# Substitutions in a minibinder against a Pseudomonas antitoxin protein

The surface this binder covers is a mostly helical, hydrophobic patch bordered by charged side chains and tyrosines. It belongs to an antitoxin Xre/MbcA/ParS toxin-binding domain-containing protein from Pseudomonas, of which the sequence here may be one domain.

Target: MTLNELLDAARRAPLLQKRPLVCRALGISERTLRRWLNEPSAHLKPAHGERLLRLIAVSAHAELVFGSGAAAERWFTVPAMGLDRQVPLDMIKEPGDYEQLAAFLGRLEYGVYQ

Starting binder: DRFESAVDAAEAVARLLSRRPEGGSPEFRRARRVALTALREARRGRLSPETKRAIGEVRRRSRSNPRLRDYPGYFPIFFNVARRVARRRRRR

Folding the sequences together gives this model.
């Protein structure tokens, strides 16, 4: 899959406009992200495409749960006690961490913390 | 509007999942179709009883299906986004 295929979806998520946060979530350098943005039709490695899909999906849900892009960003960047003090943004790279992050976000949607 | 943006993002992810090897199984394709239907209905302001039932079936089957359990973070997100958007109030 190519970056261009993902960009239309990502354009709708304010969190994804902040390059340092995207780089941290994907485990890539800003130079690598800049290279991708200059060649959006190039194919991404499977692992990078999967991480970007995860980031897009969880960002969309978080913005609804927290009510704004700014509130979602704060949640993404601050250690969460309910996630064993992990930073949500750092849980995108590994599939197991992402599973925990997505489940936690679903619990917030139905839980007292909403 | 963040509700429209969220549905657009979720739909785009759901459409791209079929390009993964795991996205080719009959179970995964069915779950993906249910998610896309739910997101489309959410844009219109409500989920049909048929779609709500189908979501329940996907959730139940995903507990016992390793292929769906290996990717549980996507379908719960798609369904939660669809439900929240369908239930939004018209206040801006």
């Amino acid at each position: 899959m190519t970056l261009n295929e993902l960009l239309d979806a990502a354009r709708r998520a304010p969190l994804l406009q902040k390059r340092p946060l995207v780089c941290r979530a994907l485990g890539i350098s800003e130079r690598t992200l800049r290279r991708w943005l200059n060649e959006p039709s190039a194919h991404l490695k499977p692992a990078h495409g999967e991480r970007l899909l995860r980031l897009i999906a969880v960002s969309a849900h978080a913005e609804l749960v927290f009510g704004s892009g700014a509130a979602a960003e704060r949640w993404f960047t601050v250690p969460a006690m309910g996630l064993d003090r992990q930073v949500p943004l750092d849980m995108i790279k590994e599939p197991g961490d992402y599973e925990q992050l997505a489940a936690f976000l679903g619990r917030l949607e139905y839980g007292v913390y909403q | 509007d963040r509700f429209e943006s969220a549905v657009d993002a979720a739909e785009a992810v759901a459409r791209l999942l079929s390009r993964r090897p795991e996205g080719g199984s009959p179970e995964f394709r069915r779950a993906r179709r249910v998610a896309l239907t739910a997101l489309r209905e959410a844009r219109r302001g409500r989920l049909s009883p048929e779609t709500k039932r189908a979501i329940g079936e996907v959730r139940r089957r995903s507990r016992s299906n390793p292929r769906l359990r290996d990717y549980p973070g996507y379908f719960p997100i798609f369904f939660n986004v669809a439900r929240r958007v369908a239930r939004r109030r018209r206040r801006r």

The 92-residue minibinder meets the target with helix 1, the loop after it, and helix 4. Each variant is built on and compared with the current lead, initially the starting binder. All structures and changes in binding are computational predictions, with no measurement to confirm them.

## L17Q

L17Q is predicted to impair binding greatly. Leu17 in binder helix 1 only grazes target Leu53, and glutamine holds no steady contact. Binder Tyr74 also loses target Ala57, and binder Arg2 loses target Leu64. So slight an original contact hardly explains the result, though a polar amide may disturb the helix's hydrophobic packing. Leu17 stays.

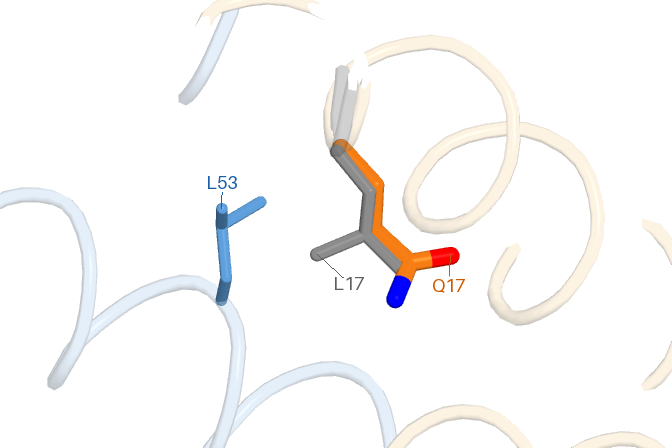
L17Q near target Leu53, with the old side chain gray, the new one orange and target residues blue. These views use one predicted model apiece and draw its polar contacts as dashes; the description keeps to bonds found in a majority of the models.

## R20M

The predictions show R20M severely impairing binding. In the binder's loop, Arg20 lies against target Glu50 and forms a salt bridge with it. Methionine cannot make that bridge, but the variant has no reliable modelled placement on the target, so the cause remains uncertain. Arg20 is kept.

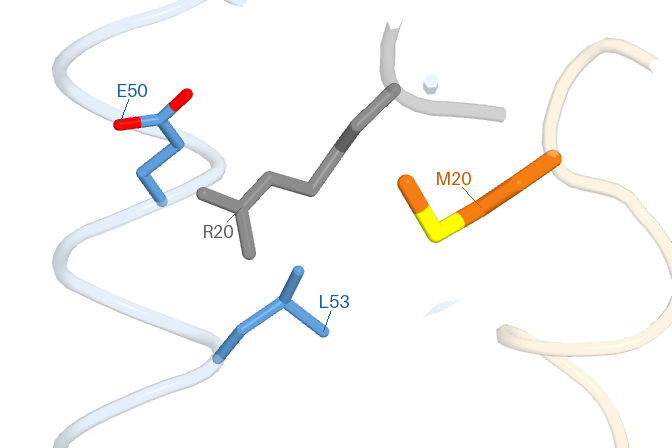
R20M, laid onto the earlier design's pose, with target Glu50 and Leu53.

## R2Q

R2Q leaves predicted binding about the same. At the start of binder helix 1, glutamine preserves arginine's hydrogen bond to the backbone of target Gly67 while giving up contact with target Leu64. A long, neutral hydrogen-bond donor seems sufficient here. The current lead is unchanged.

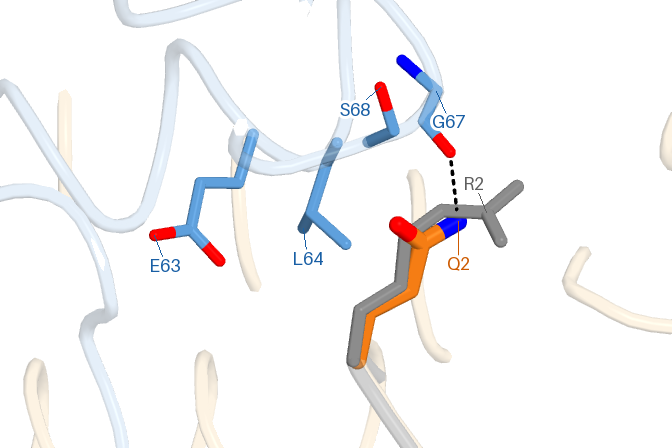
R2Q with target Glu63, Leu64, Gly67 and Ser68.

## N80T

N80T is predicted to impair binding. Asn80 in binder helix 4 rests on target His61 and hydrogen-bonds to target Tyr110. Threonine keeps His61 and touches target Glu109, but loses that bond. Binder Ile77 and Val81 also shed contacts, although binder Arg84 gains target Tyr113. A branched side chain may unsettle the local packing. Asn80 stays.

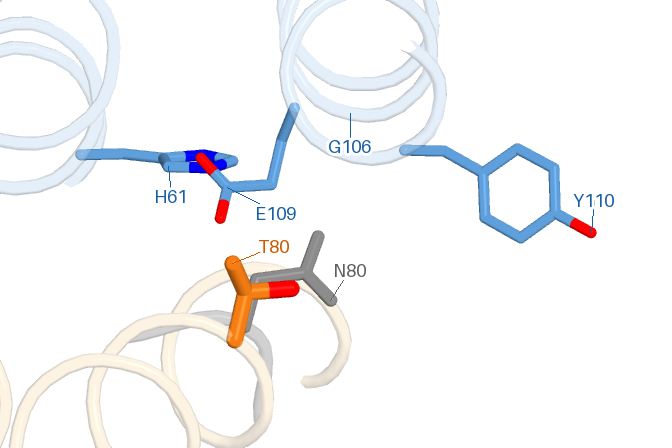
N80T with target His61, Gly106, Glu109 and Tyr110.

## A10L

A10L is predicted to improve binding. Ala10 in binder helix 1 has no steady contact, whereas leucine reaches target Ala57 and Ala60. Their small side chains probably leave room for leucine to bury more nonpolar surface, outweighing the contact binder Val13 loses with Ala57. This variant becomes the current lead.

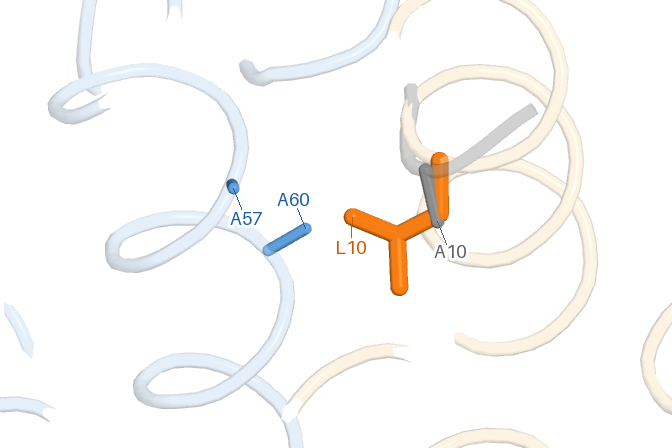
A10L with target Ala57 and Ala60.

## R83E

With R83E, predicted binding is essentially unchanged. In the current lead, Arg83 of binder helix 4 only brushes target Tyr110, and glutamate forms a hydrogen bond to it. Tolerance of a charge reversal suggests a peripheral position. The substitution is not carried forward.

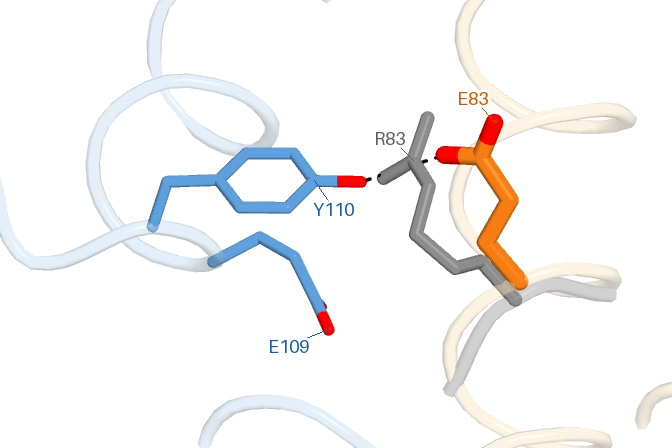
R83E with target Glu109 and Tyr110.

## R20F/R83M

R20F/R83M is predicted to have little effect on binding. Phenylalanine in the binder's loop gives up the salt bridge to target Glu50 but spreads across target Met1, Gly49, Glu50 and Leu53. Binder Met83, like arginine, scarcely reaches target Tyr110. The ring's packing may compensate for the bridge, so charge at position 20 appears replaceable in this background. Both arginines remain.

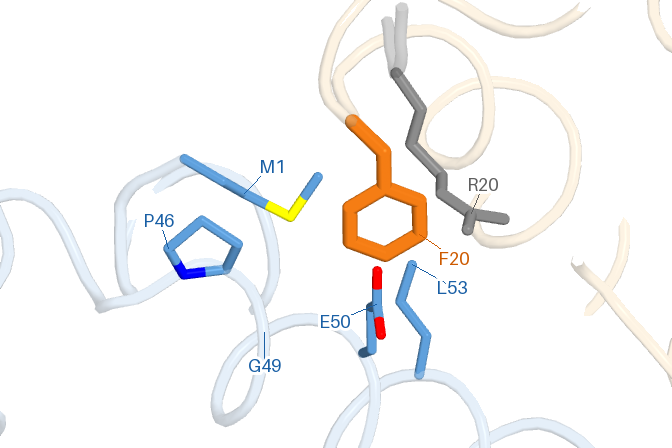
R20F with target Met1, Pro46, Gly49, Glu50 and Leu53.

## R84W

Binding is predicted to be impaired by R84W. Arg84 in binder helix 4 lies on target Leu64 and forms a salt bridge with target Glu109. Tryptophan touches both, adds target Val65 and hydrogen-bonds to target Tyr113, but carries no charge. The added contacts apparently do not repay the lost bridge, and Arg84 is retained.

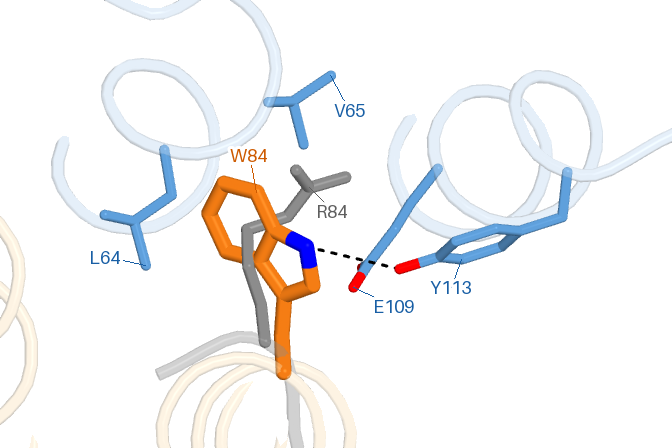
R84W with target Leu64, Val65, Glu109 and Tyr113.

## A9E/N80M

A9E/N80M is predicted to impair binding. Binder Ala9 in helix 1 rests against target Arg12, while glutamate only skims the target from Ala9 to Ala13 and at Ile56 and Ala60, forming no salt bridge. Binder Met80 keeps target His61 and adds target Gly106 and Glu109. An unpaired charge beside nonpolar surface may be costly, but either substitution could be responsible. Neither is kept.

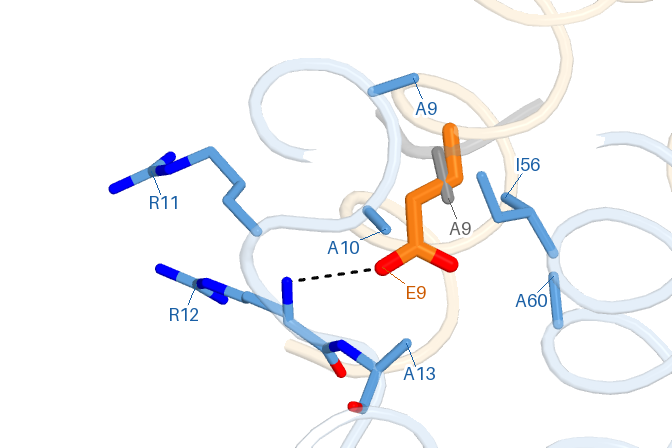
A9E with target Ala9 through Ala13, Ile56 and Ala60.

## R2G/A6Q

A large impairment of binding is predicted for R2G/A6Q. Glycine removes binder Arg2's contacts with target Glu63, Leu64 and Gly67, including the backbone hydrogen bond. Binder Gln6 keeps alanine's contacts with target Ala60 and Leu64 and hydrogen-bonds to Glu63, while binder Asp8 loses its salt bridge to target Arg12. Glycine may loosen helix 1, or glutamine may crowd it. The pair is dropped.

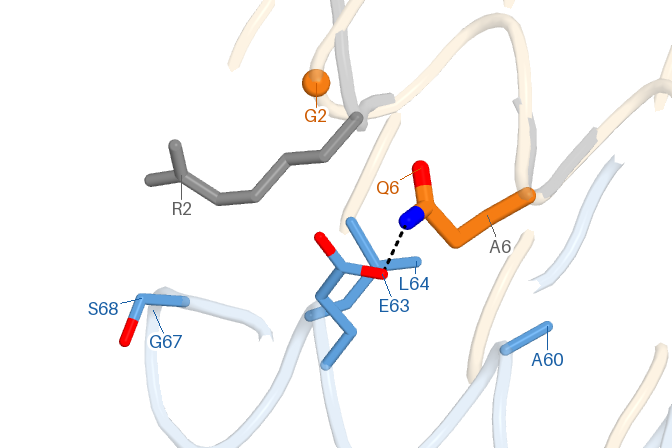
A6Q and R2G with target Ala60, Glu63, Leu64, Gly67 and Ser68.

## R20K

R20K makes no appreciable difference to predicted binding. Lysine preserves the loop's salt bridge to target Glu50, though not arginine's packing against it. Position 20 thus seems to accept either a positive charge or broad aromatic contact, and methionine may supply neither. The current lead keeps Arg20.

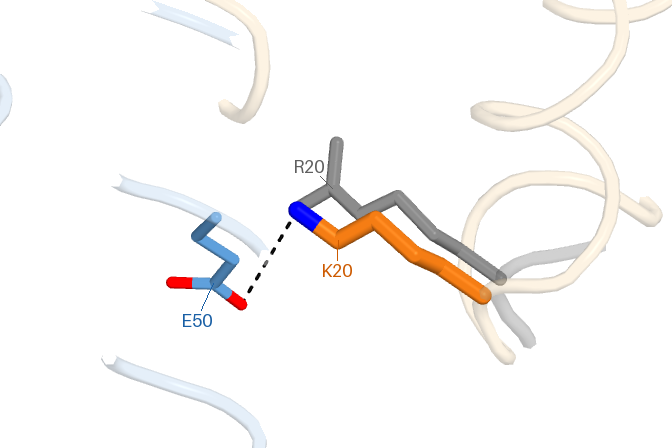
R20K with target Glu50.

## R2A/I77V

R2A/I77V is predicted to impair binding. Binder Ala2 touches only target Glu63, losing Leu64 and the bond to Gly67. Ile77 in binder helix 4 sits among target Ala57, Val58, His61 and Ala102, and the shorter valine no longer reaches Val58. Either loss could account for the outcome, and both substitutions are discarded.

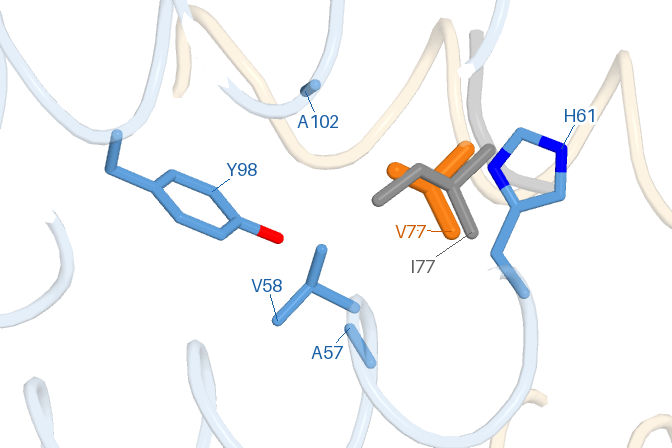
I77V with target Ala57, Val58, His61, Tyr98 and Ala102.

## D8Q

Predicted binding holds steady with D8Q. Asp8 in binder helix 1 forms a salt bridge with target Arg12, and glutamine substitutes a hydrogen bond while staying against the same side chain. A neutral polar partner appears adequate here. Asp8 is retained.

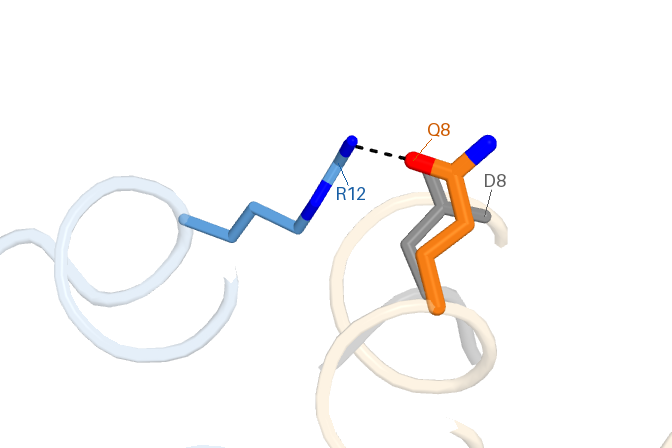
D8Q with target Arg12.

## L10A/I77V

The pair L10A/I77V is predicted to impair binding. Returning binder position 10 to alanine removes its contacts with target Ala57 and Ala60, although binder Val13 regains Ala57. Binder Val77 loses target Val58 and Ala102. The result agrees with the earlier predicted benefit of leucine and leaves valine's share unknown. The current lead stands.

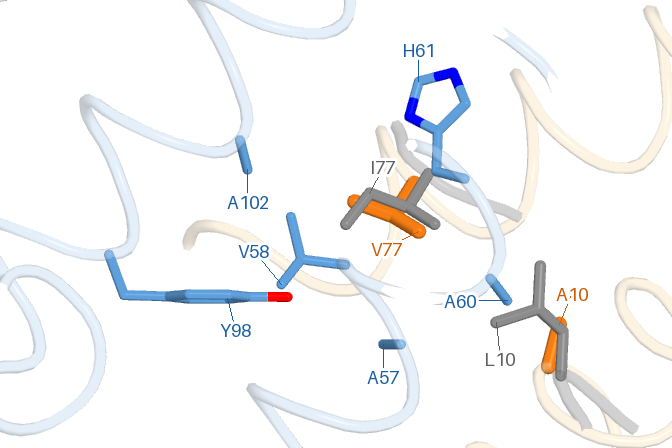
I77V and L10A with target Ala57, Val58, Ala60, His61, Tyr98 and Ala102.

## R19F/I77V

For R19F/I77V, the prediction is impaired binding. Arg19 in binder helix 1 forms a salt bridge with target Glu5, whereas phenylalanine finds no lasting partner. Binder Val77 again loses target Val58 and Ala102. Every variant containing I77V fares worse, suggesting that it underfills this pocket, but it never appears alone. Neither substitution is adopted.

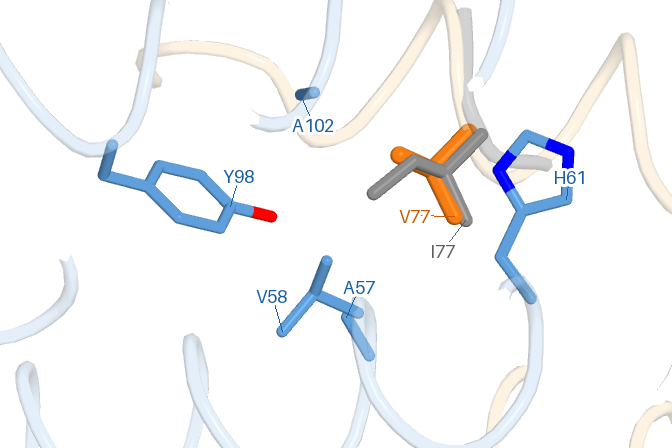
I77V with target Ala57, Val58, His61, Tyr98 and Ala102.

## P72R/Y74N

P72R/Y74N is predicted to improve binding. In binder helix 4, Arg72 lies against target Glu99 as proline does, with no salt bridge evident. Binder Asn74 gives up tyrosine's contacts with target Leu53, Arg54 and Ala57, but stays against target Tyr98 and gains a hydrogen bond to it. Binder Ile77 now reaches Tyr98 too. The helix may seat better with a smaller residue at 74, or benefit from arginine near an acidic residue; the effects cannot be separated. This variant becomes the current lead.

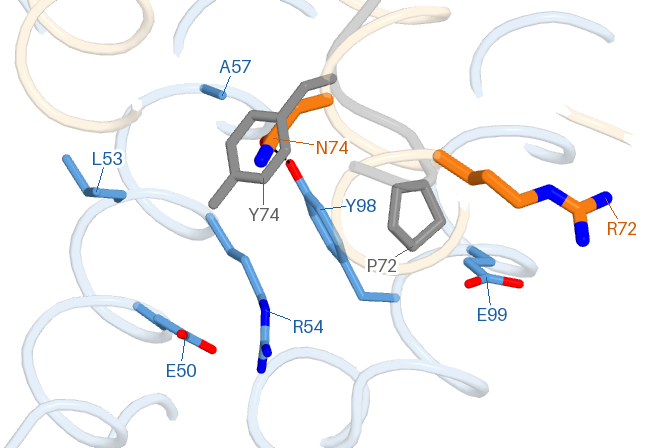
Y74N and P72R with target Glu50, Leu53, Arg54, Ala57, Tyr98 and Glu99.

## V13T/R84W

V13T/R84W is predicted to impair binding sharply. Val13 in binder helix 1 contacts target Leu53 and Ile56, and threonine keeps only Leu53. Binder Trp84 touches target Leu64, Glu109 and Tyr113, but loses arginine's Glu109 salt bridge and its hydrogen bond to the Leu64 backbone. The setback exceeds that of R84W alone, hinting that a hydroxyl suits this nonpolar patch poorly, though the backgrounds differ. Both are rejected.

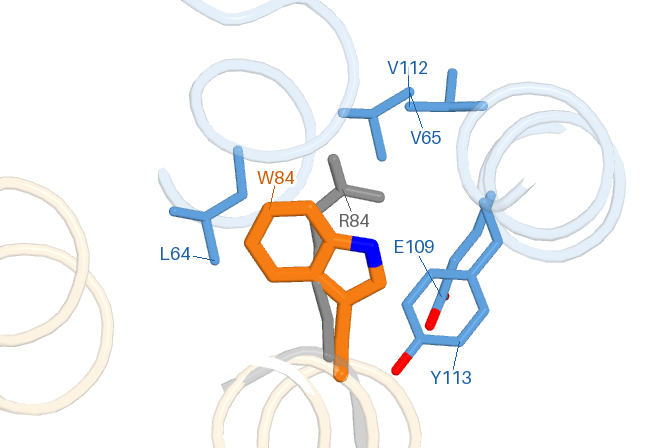
R84W with target Leu64, Val65, Glu109, Val112 and Tyr113.

## A9R/R87K

A9R/R87K is predicted to leave binding much as it is. Binder Ala9 makes only glancing contact, while arginine lies along target Ala9, Arg12, Ala13 and Ala60 and forms a salt bridge with target Glu63. In binder helix 4, lysine trades Arg87's bridge to target Glu109 for contact with target Tyr113. Gains and losses may cancel, and the current lead is retained.

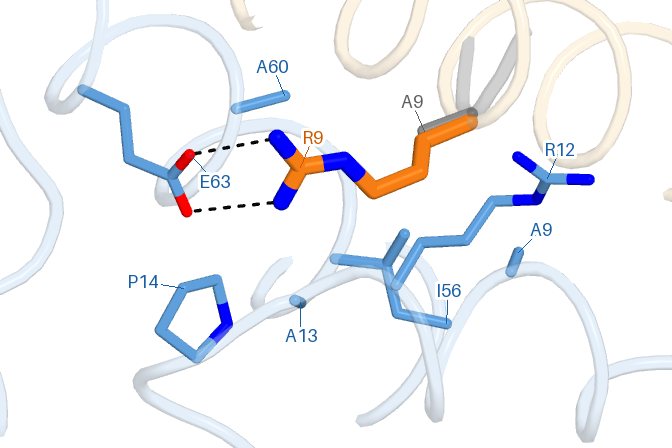
A9R with target Ala9, Arg12, Ala13, Pro14, Ile56, Ala60 and Glu63.

## The final design

The best design overall carries A10L/P72R/Y74N. It has a confidently modelled interface and is predicted to bind better than the starting binder.

Final binder: DRFESAVDALEAVARLLSRRPEGGSPEFRRARRVALTALREARRGRLSPETKRAIGEVRRRSRSNPRLRDYRGNFPIFFNVARRVARRRRRR

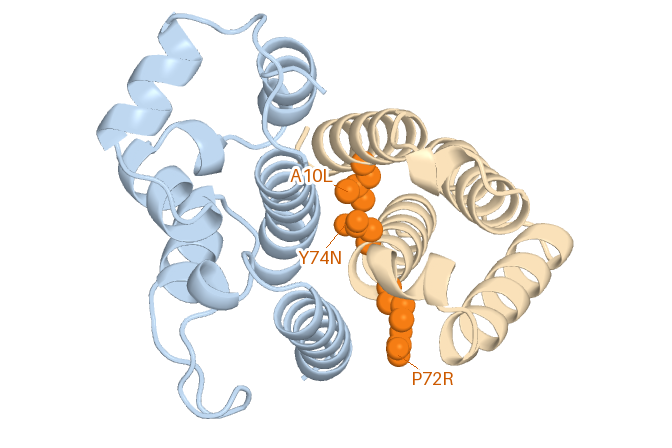
The whole final complex, with the target pale blue, the binder pale orange and side chains that differ from the start as orange spheres.

## What this target wants from a binder

The predictions favor nonpolar side chains along the target helix that carries Leu53, Ala57, Ala60 and Leu64. Binder Leu10, covering the two alanines, is the only gain traced to a single substitution. Binder Leu17 and, less certainly, Val13 and Ile77 appear worth preserving. Binder Phe3, Leu16 and Val81 also contribute to the modelled interface but are untested.

Around this core, the predictions favor binder Arg84 facing target Glu109, Asn80 beside target His61, and the Arg72/Asn74 pair near target Glu99 and Tyr98. Binder position 2 accepts arginine or glutamine to reach the backbone of target Gly67, and position 8 accepts aspartate or glutamine beside target Arg12. Binder position 20 takes arginine or lysine opposite target Glu50, or phenylalanine when tested with R83M. Binder Arg19 pairs with target Glu5, though its value is not isolated, and position 83 is permissive.

The predictions argue against glutamine at binder position 17, methionine at 20, threonine at 80 and tryptophan at 84. Paired substitutions also counsel caution over shortening binder positions 2 or 77 and placing polar groups at 6 or 13 or a negative charge at 9. Added contacts alone do not ensure better predicted binding, especially when they come at the cost of a salt bridge.